# Tuning a minibinder against the immunity protein Imm1

The target was the immunity protein Imm1, from Planctomycetota.

Target sequence: MKIDDLSGSAETDDAAQIANRLRTIRVDRYGAFHISGDRDLPYISAHFNGDIAYIHYFTADDHPGFHPTDMAPPGCPDDVHFLNTDGSEAGAIDMPASTLVDAETAIHAILEFAATGDMPQSIQWFEL

Starting binder: MSLEQFLKILKFLFRFLKSRYKNGKISLEKFEIRAQVFLKYAKRYFPNNFDNFSSDDIDAFESAKFYFAFEQ

Here is the predicted structure of the unmutated complex.
């Protein structure tokens, strides 16, 4: 797996190393990751703000992808702020609670993607 | 899906691409190609809001700049 994040880039297939990067590479509360195999597609874009995450699965060149639905953690704010992989507020996004998951759910899904190379089945996906 | 929710998702899509381009992870050409895909889906769901946009009139990079201007 190739991982781009706020600290740089890494290549690893070790689930423990992947999970450690996803849990620890933050600027303040914010994490931002691009996770892919050897091919350009599919890949996951993963964004963290503390214990809340937004993940997006990109399946094909001609498809805008998938986001979670109906998985918001208890007490999730109506909108949550995230950074992108450039780490700047100019690239920041605000995502509605209906598209969010807790951070550990996102990490589990990314480990599933890393192991299978396919769409994580642990996420309830909404197709765009 | 409401237009408001869709615009947040579309903003994510374009800002994600812009972030990848600025970090040197994708070329301008790849950025433009993928931005056109996202614009195509916007036109499909909300043609009244995006019906004047085309690949011939607005390149993918300018479409991304235009879209992000709504978030001022």
């Amino acid at each position: 797996m190739k991982i781009d994040d706020l600290s740089g880039s890494a290549e690893t297939d070790d689930a423990a190393q992947i999970a450690n990067r996803l849990r620890t590479i933050r600027v303040d509360r914010y994490g931002a990751f691009h996770i892919s195999g050897d091919r350009d597609l599919p890949y996951i874009s993963a964004h963290f703000n503390g214990d809340i995450a937004y993940i997006h699965y990109f399946t094909a060149d001609d498809h805008p992808g998938f986001h979670p639905t109906d998985m918001a953690p208890p007490g999730c704010p109506d909108d949550v702020h995230f950074l992108n992989t450039d780490g700047s507020e100019a690239g920041a996004i605000d995502m509605p609670a209906s598209t969010l998951v807790d951070a550990e759910t996102a990490i589990h899904a990314i480990l599933e993607f890393a192991a299978t190379g396919d769409m994580p089945q642990s996420i309830q996906w909404f197709e765009l | 899906m409401s237009l408001e929710q869709f615009l947040k998702i579309l903003k994510f899509l374009f800002r994600f691409l812009k972030s990848r381009y600025k970090n040197g992870k994708i070329s301008l050409e790849k950025f433009e190609i993928r931005a056109q895909v996202f614009l195509k889906y916007a036109k499909r769901y909300f043609p009244n809001n995006f019906d004047n946009f085309s690949s011939d009139d607005i390149d993918a990079f300018e479409s991304a700049k235009f879209y992000f201007a709504f978030e001022q």

Every structure and outcome here came from computational prediction, and nothing was measured at the bench.

## Round 1: L13G/F16E

With L13G/F16E, predicted affinity held level, and the parent sequence stayed. Both positions lay in the binder's first helix. Gly13 lost leucine's contacts with target His56 and Phe58, while Glu16 traded phenylalanine's largely aromatic neighbors for a hydrogen bond to target Ser45 and contact with Thr85. The changes may have offset each other.

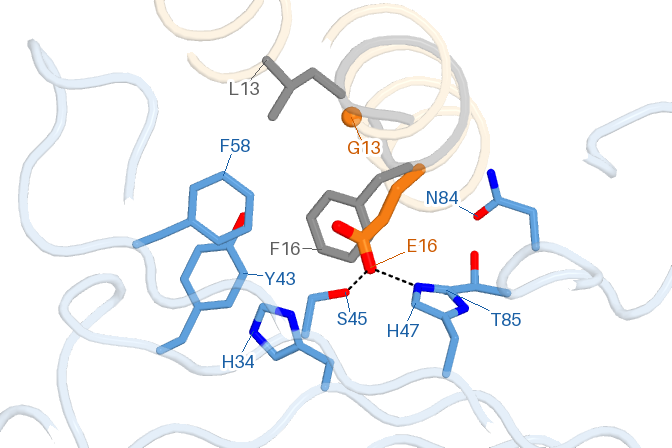
L13G/F16E near target Ser45, Phe58 and Thr85, with old side chains gray, new ones orange and target residues blue. Throughout, dashed lines are the polar contacts of just the one model drawn; the description keeps to bonds found in a majority of the models.

## Round 2: R34Y

R34Y weakened the modelled interaction and was dropped. In the binder's second helix, Arg34 had formed a salt bridge with target Asp61. Tyrosine merely lay against Asp61 and Asp62, suggesting that this acidic loop preferred a positive partner.

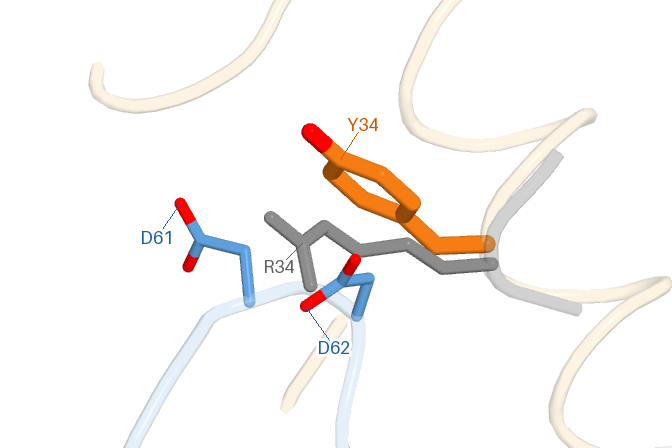
R34Y beside target Asp61 and Asp62, with the old binder laid onto the new pose.

## Round 3: L13E/R34N

L13E/R34N brought a large predicted loss and was discarded. Glu13 stayed against target His56 and Phe58 and hydrogen-bonded to Ser45 and His47, but Asn34 gave up the bridge to target Asp61, and the binder shifted. A charge among aromatic rings, the missing bridge, or both could have been responsible.

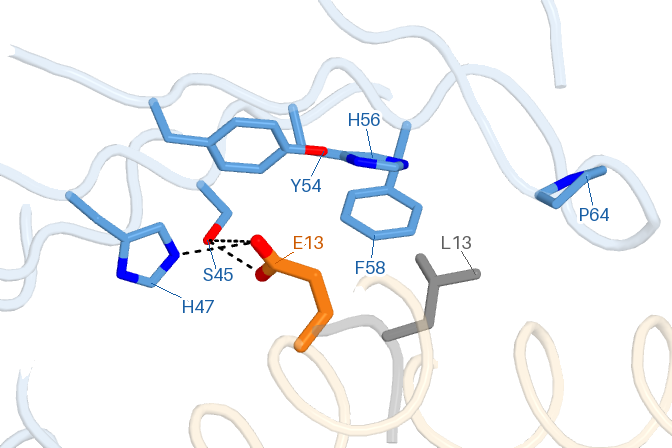
L13E among target Ser45, His47, His56 and Phe58.

## Round 4: K11L/Y41A

K11L/Y41A made no real difference to predicted affinity and was not kept. Leu11 settled against target Ile93, which lysine had only grazed. In the second helix, Ala41 still reached target Pro64, so that contact apparently needed no ring.

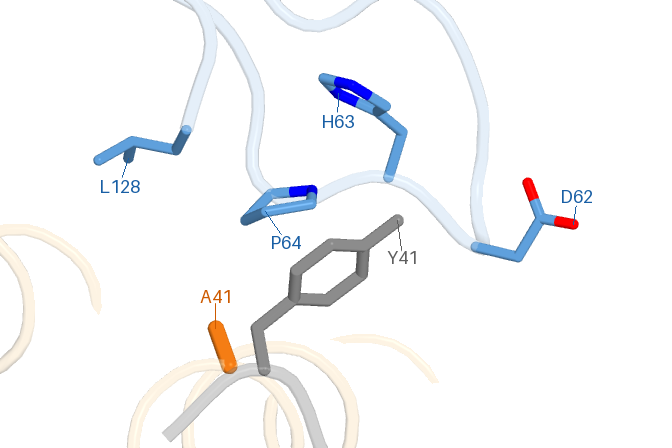
Y41A near target His63 and Pro64.

## Round 5: I9P/R15Y

I9P/R15Y was computed to be unfavorable and was set aside. Pro9 kept target His67 and exchanged Leu128 for Met95, though proline tends to strain a helix. Tyr15 kept target Gly91 but lost arginine's contact with Ile93 and its hydrogen bond to the Ala92 backbone. Either mutation could have hurt.

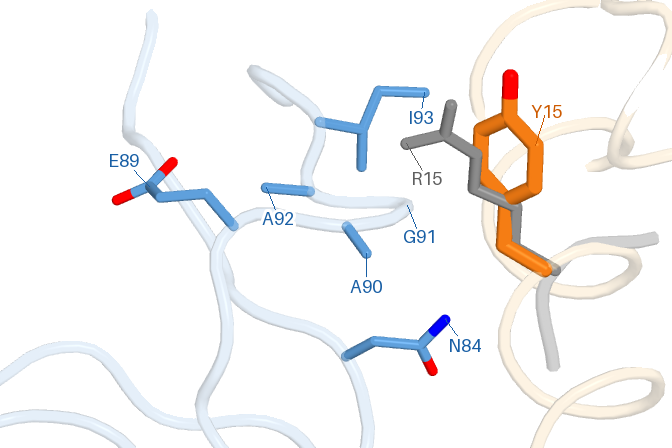
R15Y beside target Gly91, Ala92 and Ile93.

## Round 6: F12H/N23D

After F12H/N23D, predicted affinity fell sharply, so the parent sequence remained. Binder Phe12 had nestled among target His47, Tyr54, His56, Phe58, Ile93 and Met95. Histidine hydrogen-bonded to His47 but no longer reached His56 or Phe58. Asp23 lost asparagine's hydrogen bond to the target's Thr85 backbone and put a negative charge near Asp86. Both changes were plausibly costly.

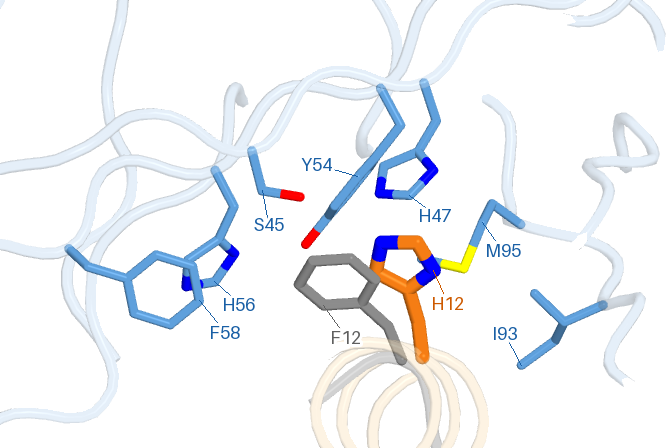
F12H among target His47, Tyr54, His56, Phe58, Ile93 and Met95.

## Round 7: F16M

F16M strengthened the modelled interaction and became the parent sequence. Phenylalanine had touched target His34, Tyr43, Ser45 and Phe58, whereas methionine touched Phe58 and Thr85. Binder Arg20 also gained a hydrogen bond to target His34. Perhaps the flexible side chain let its neighbors settle, since its own contacts did not explain the gain.

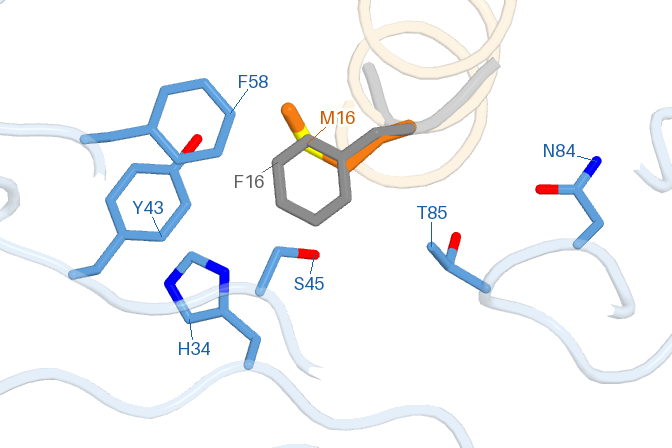
F16M near target His34, Tyr43, Phe58 and Thr85.

## Round 8: M1Q/I33K

M1Q/I33K was computed to be neutral and was not adopted. At the binder's N-terminus, glutamine rested on target Phe126 just as methionine had. In the second helix, Ile33 had made no lasting contact, and lysine only brushed target Asp61.

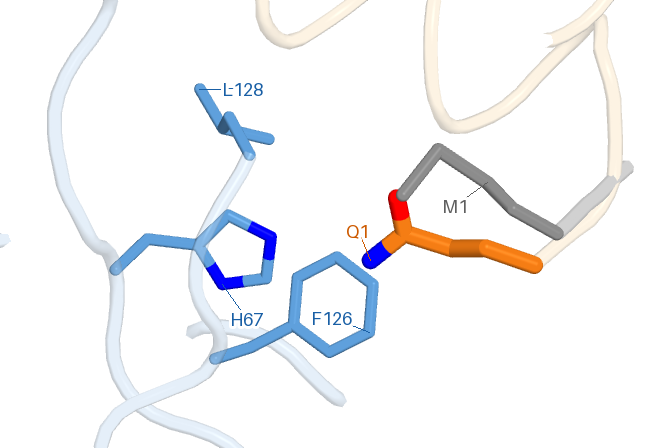
M1Q near target Phe126 and Leu128.

## Round 9: K8Y/N23Q

K8Y/N23Q gave a predicted gain, and both mutations were carried forward. Tyr8 replaced lysine's salt bridge to target Asp79 with a hydrogen bond, and lay across Asp94 as well as Pro96. At the end of the first helix, Asn23 had by now only skimmed target Asp86. The longer glutamine leaned on it and hydrogen-bonded to Thr85's backbone and side chain. The credit could not be divided.

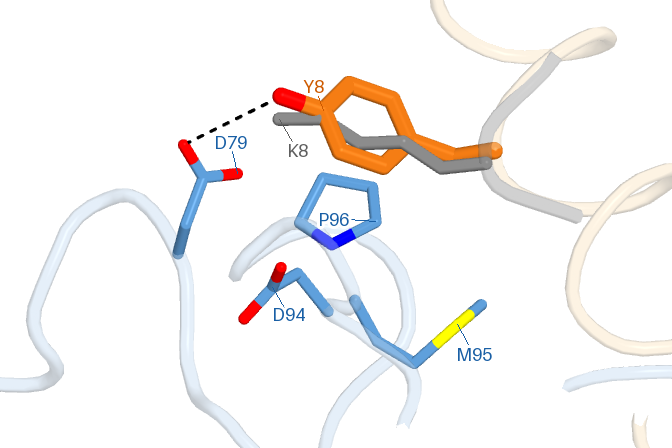
K8Y beside target Asp79, Asp94 and Pro96.

## Round 10: M16T/K25D

M16T/K25D made the modelled interaction much weaker and was rejected. The short Thr16 lost methionine's contact with target Phe58. In the loop between the binder's helices, Lys25 had formed a salt bridge with target Asp4 and a hydrogen bond with Ser9. Aspartate lost both and faced Asp4 with a like charge, probably adding repulsion.

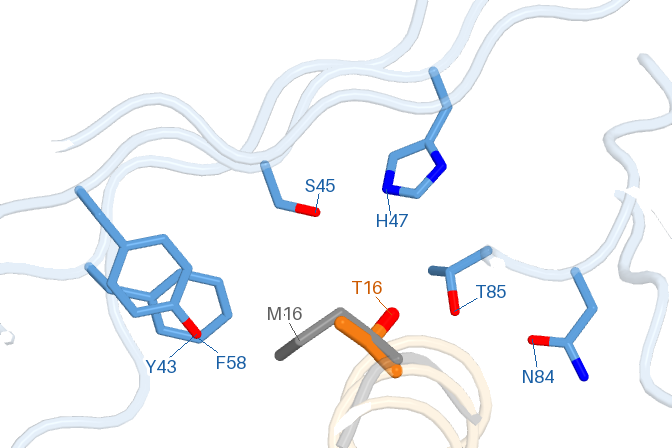
M16T near target Ser45, Phe58 and Thr85.

## Round 11: M1Q/I9V

Predicted affinity rose with M1Q/I9V, which became the parent sequence. Gln1 kept target Phe126, and Val9 kept His67 and Leu128. Nearby, binder Gln5 reached target Thr99, and binder Phe6 reached Leu128. The earlier neutral result with M1Q hinted that the smaller valine helped this end seat itself, but neither mutation was tested alone.

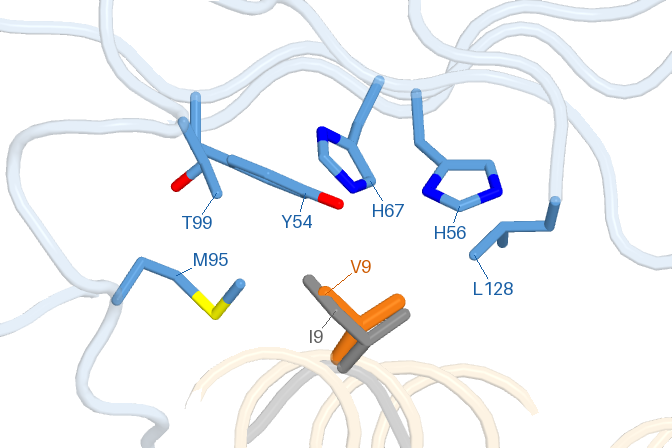
I9V near target His67, Thr99 and Leu128.

## Round 12: V9E

V9E was computed to be strongly unfavorable, and valine stayed. Glutamate hydrogen-bonded to target His67 but lost Leu128, as did binder Phe6. One hydrogen bond probably could not pay for putting a charge into a nonpolar contact.

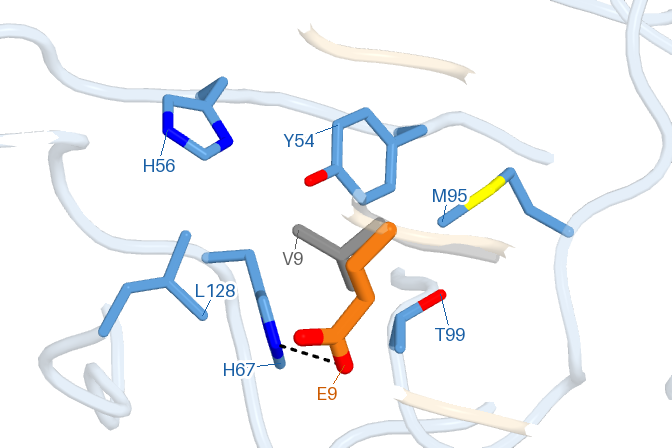
V9E near target His67, Met95 and Leu128.

## Round 13: Q5D

Q5D was inferior by the score and was dropped. Early in the first helix, aspartate kept glutamine's hydrogen bond to target Ser98 but touched Pro96 in place of Thr99. Binder Phe6 and Tyr45 both left target Leu128, so the shorter, charged side chain may have unsettled this corner.

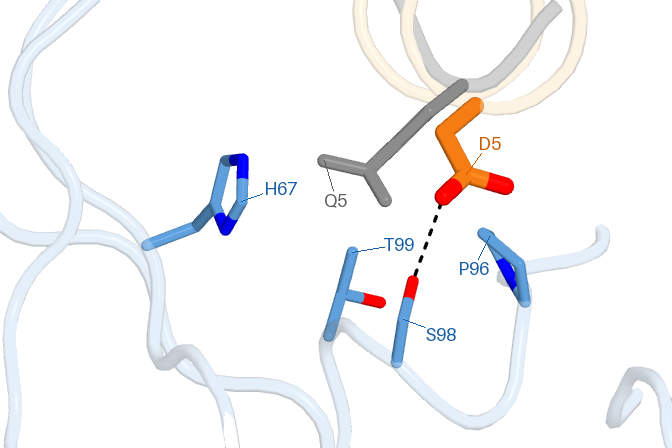
Q5D beside target Pro96, Ser98 and Thr99.

## Round 14: R15F/M16Q

A steep predicted loss followed R15F/M16Q, and the pair was discarded. Like tyrosine before it, Phe15 kept target Gly91 but lost Ile93 and the hydrogen bond to Ala92's backbone, which an aromatic ring could not replace. Gln16 left target Phe58 for His47, Thr85 and a hydrogen bond to Ser45. This round could not separate their effects.

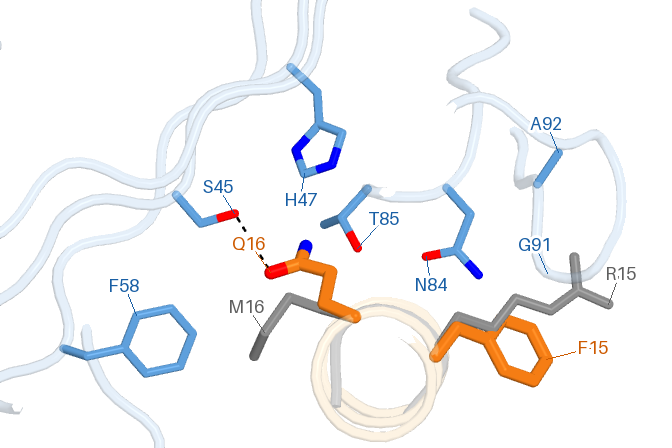
R15F/M16Q near target Ser45, Phe58, Gly91 and Ala92.

## Round 15: M16N/R34M

With M16N/R34M, the modelled interaction weakened greatly, and neither mutation was retained. Asn16 left target Phe58 and hydrogen-bonded to His47 and the Thr85 backbone. In the parent sequence, Arg34 had hydrogen-bonded to the backbone of target Ala60, Asp61 and His63. Methionine could only rest against Asp61, a likely part of the cost.

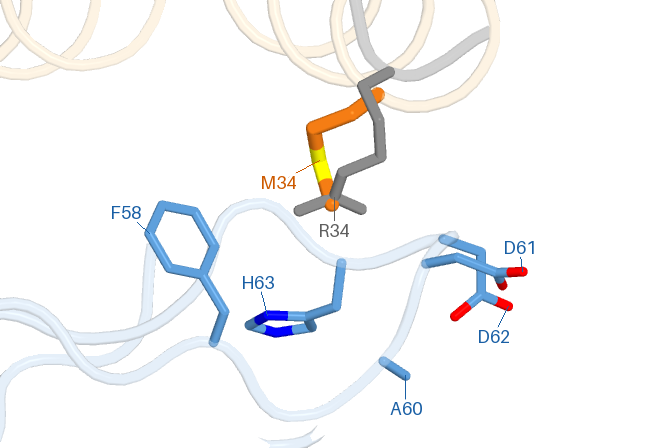
R34M beside target Ala60, Asp61 and His63.

## Round 16: I33K/V37N

I33K/V37N lowered predicted affinity and was not kept. Lys33 gained a salt bridge to target Asp61. Val37 had lain against target Asp62 and His63, but asparagine lost His63 and hydrogen-bonded to Asp61's backbone. Binder Arg34 traded its bonds to the target's Ala60 and Asp61 backbone for a salt bridge, perhaps a poor exchange.

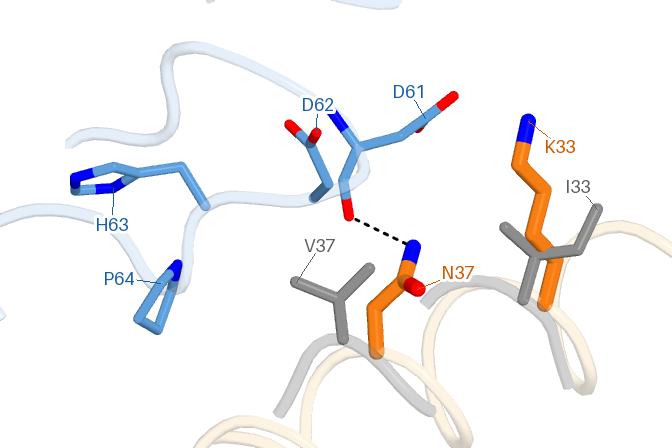
I33K/V37N along target Asp61, Asp62 and His63.

## Round 17: F6I/M16Q

F6I/M16Q left the modelled interaction about as strong, and the parent sequence stood. Ile6 touched target Phe126 where phenylalanine had touched Leu128. Gln16 again gave up target Phe58 for His47 and a hydrogen bond to Ser45. Glutamine could therefore be tolerated here, which pointed toward R15F as the main problem in round 14.

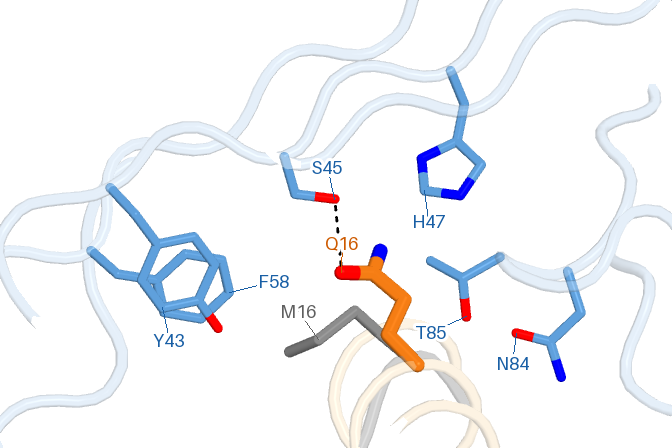
M16Q near target Ser45, His47 and Phe58.

## Round 18: S19G/Y41F

S19G/Y41F produced a predicted loss and was set aside. Binder Ser19 had touched target Asn84 and hydrogen-bonded to Thr85 and the Asp86 backbone. Glycine lost those bonds and may have loosened the helix. Phe41 kept target Pro64 but lost His63. Since even alanine had been tolerated at position 41, S19G seemed the likelier cause.

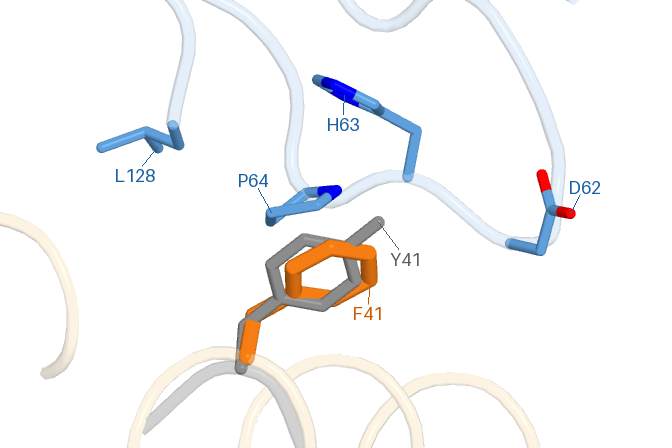
Y41F beside target His63 and Pro64.

## Round 19: V37N

On its own, V37N was computed to be unfavorable, and valine remained. Asparagine again lost target His63 and hydrogen-bonded to Asp61's backbone, while binder Arg34 again lost its bonds to the target's Ala60 and Asp61 backbone. The two side chains seemed to compete, so V37N could account for round 16 without I33K.

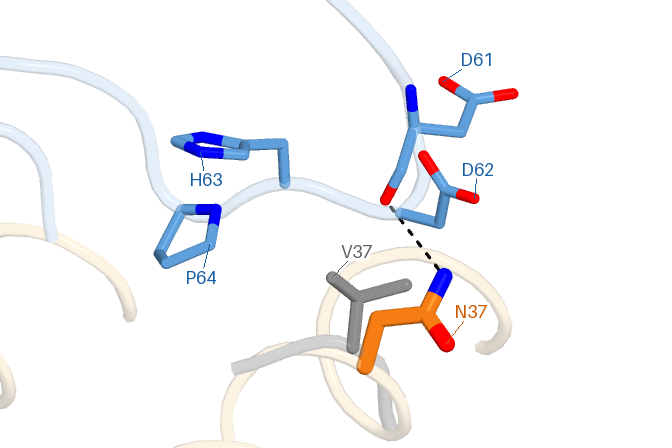
V37N along target Asp61, Asp62 and His63.

## What the predictions favored

The best design came from round 11 and carried M1Q/K8Y/I9V/F16M/N23Q. Its modelled interaction was far stronger than that of the starting binder, and its interface was predicted with confidence.

Final binder: QSLEQFLYVLKFLFRMLKSRYKQGKISLEKFEIRAQVFLKYAKRYFPNNFDNFSSDDIDAFESAKFYFAFEQ

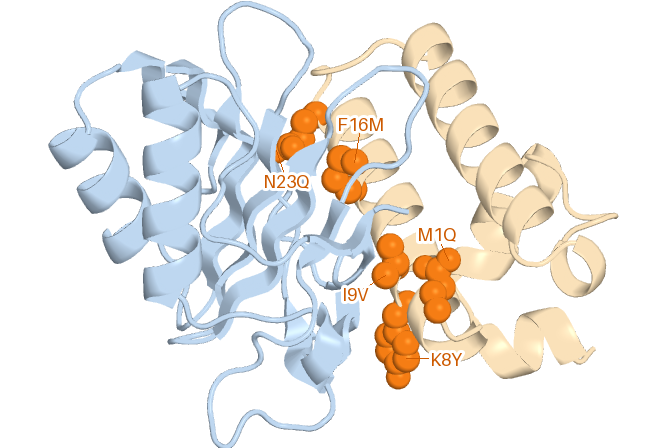
The final complex, with the target pale blue, the binder pale orange and side chains that differ from the start as orange spheres.

The predictions favored a largely nonpolar center on the binder's first helix. Phe12 sat among target His47, Tyr54, His56, Ile93 and Met95, and a compact valine at position 9 met His67 and Leu128. Methionine at position 16, against target Phe58, beat phenylalanine, although glutamate and glutamine were each tolerated in one pairing.

Around that center, they favored well-placed hydrogen bonds: binder Gln5 to target Ser98, Arg15 to the Ala92 backbone, and Ser19 and Gln23 to the loop at Thr85 and Asp86. Tyr8 offered a broad face to target Asp94 and Pro96. The target's acidic patches suited positive partners, with binder Arg20 and Lys25 at Asp4, Lys30 at Asp40, and Arg34 along the Asp61 loop, next to a nonpolar Val37. Binder positions 1, 11, 33 and 41 appeared more forgiving.

The clearest things to avoid, each computed to be unfavorable alone, were aspartate at position 5, glutamate at 9, tyrosine at 34 and asparagine at 37. Paired mutations also cast suspicion on proline at 9, histidine at 12, glutamate at 13, aromatic rings at 15, threonine or asparagine at 16, glycine at 19 and aspartate at 23 or 25. A new hydrogen bond often failed to raise predicted affinity when it displaced nonpolar packing or a neighbor's existing bonds.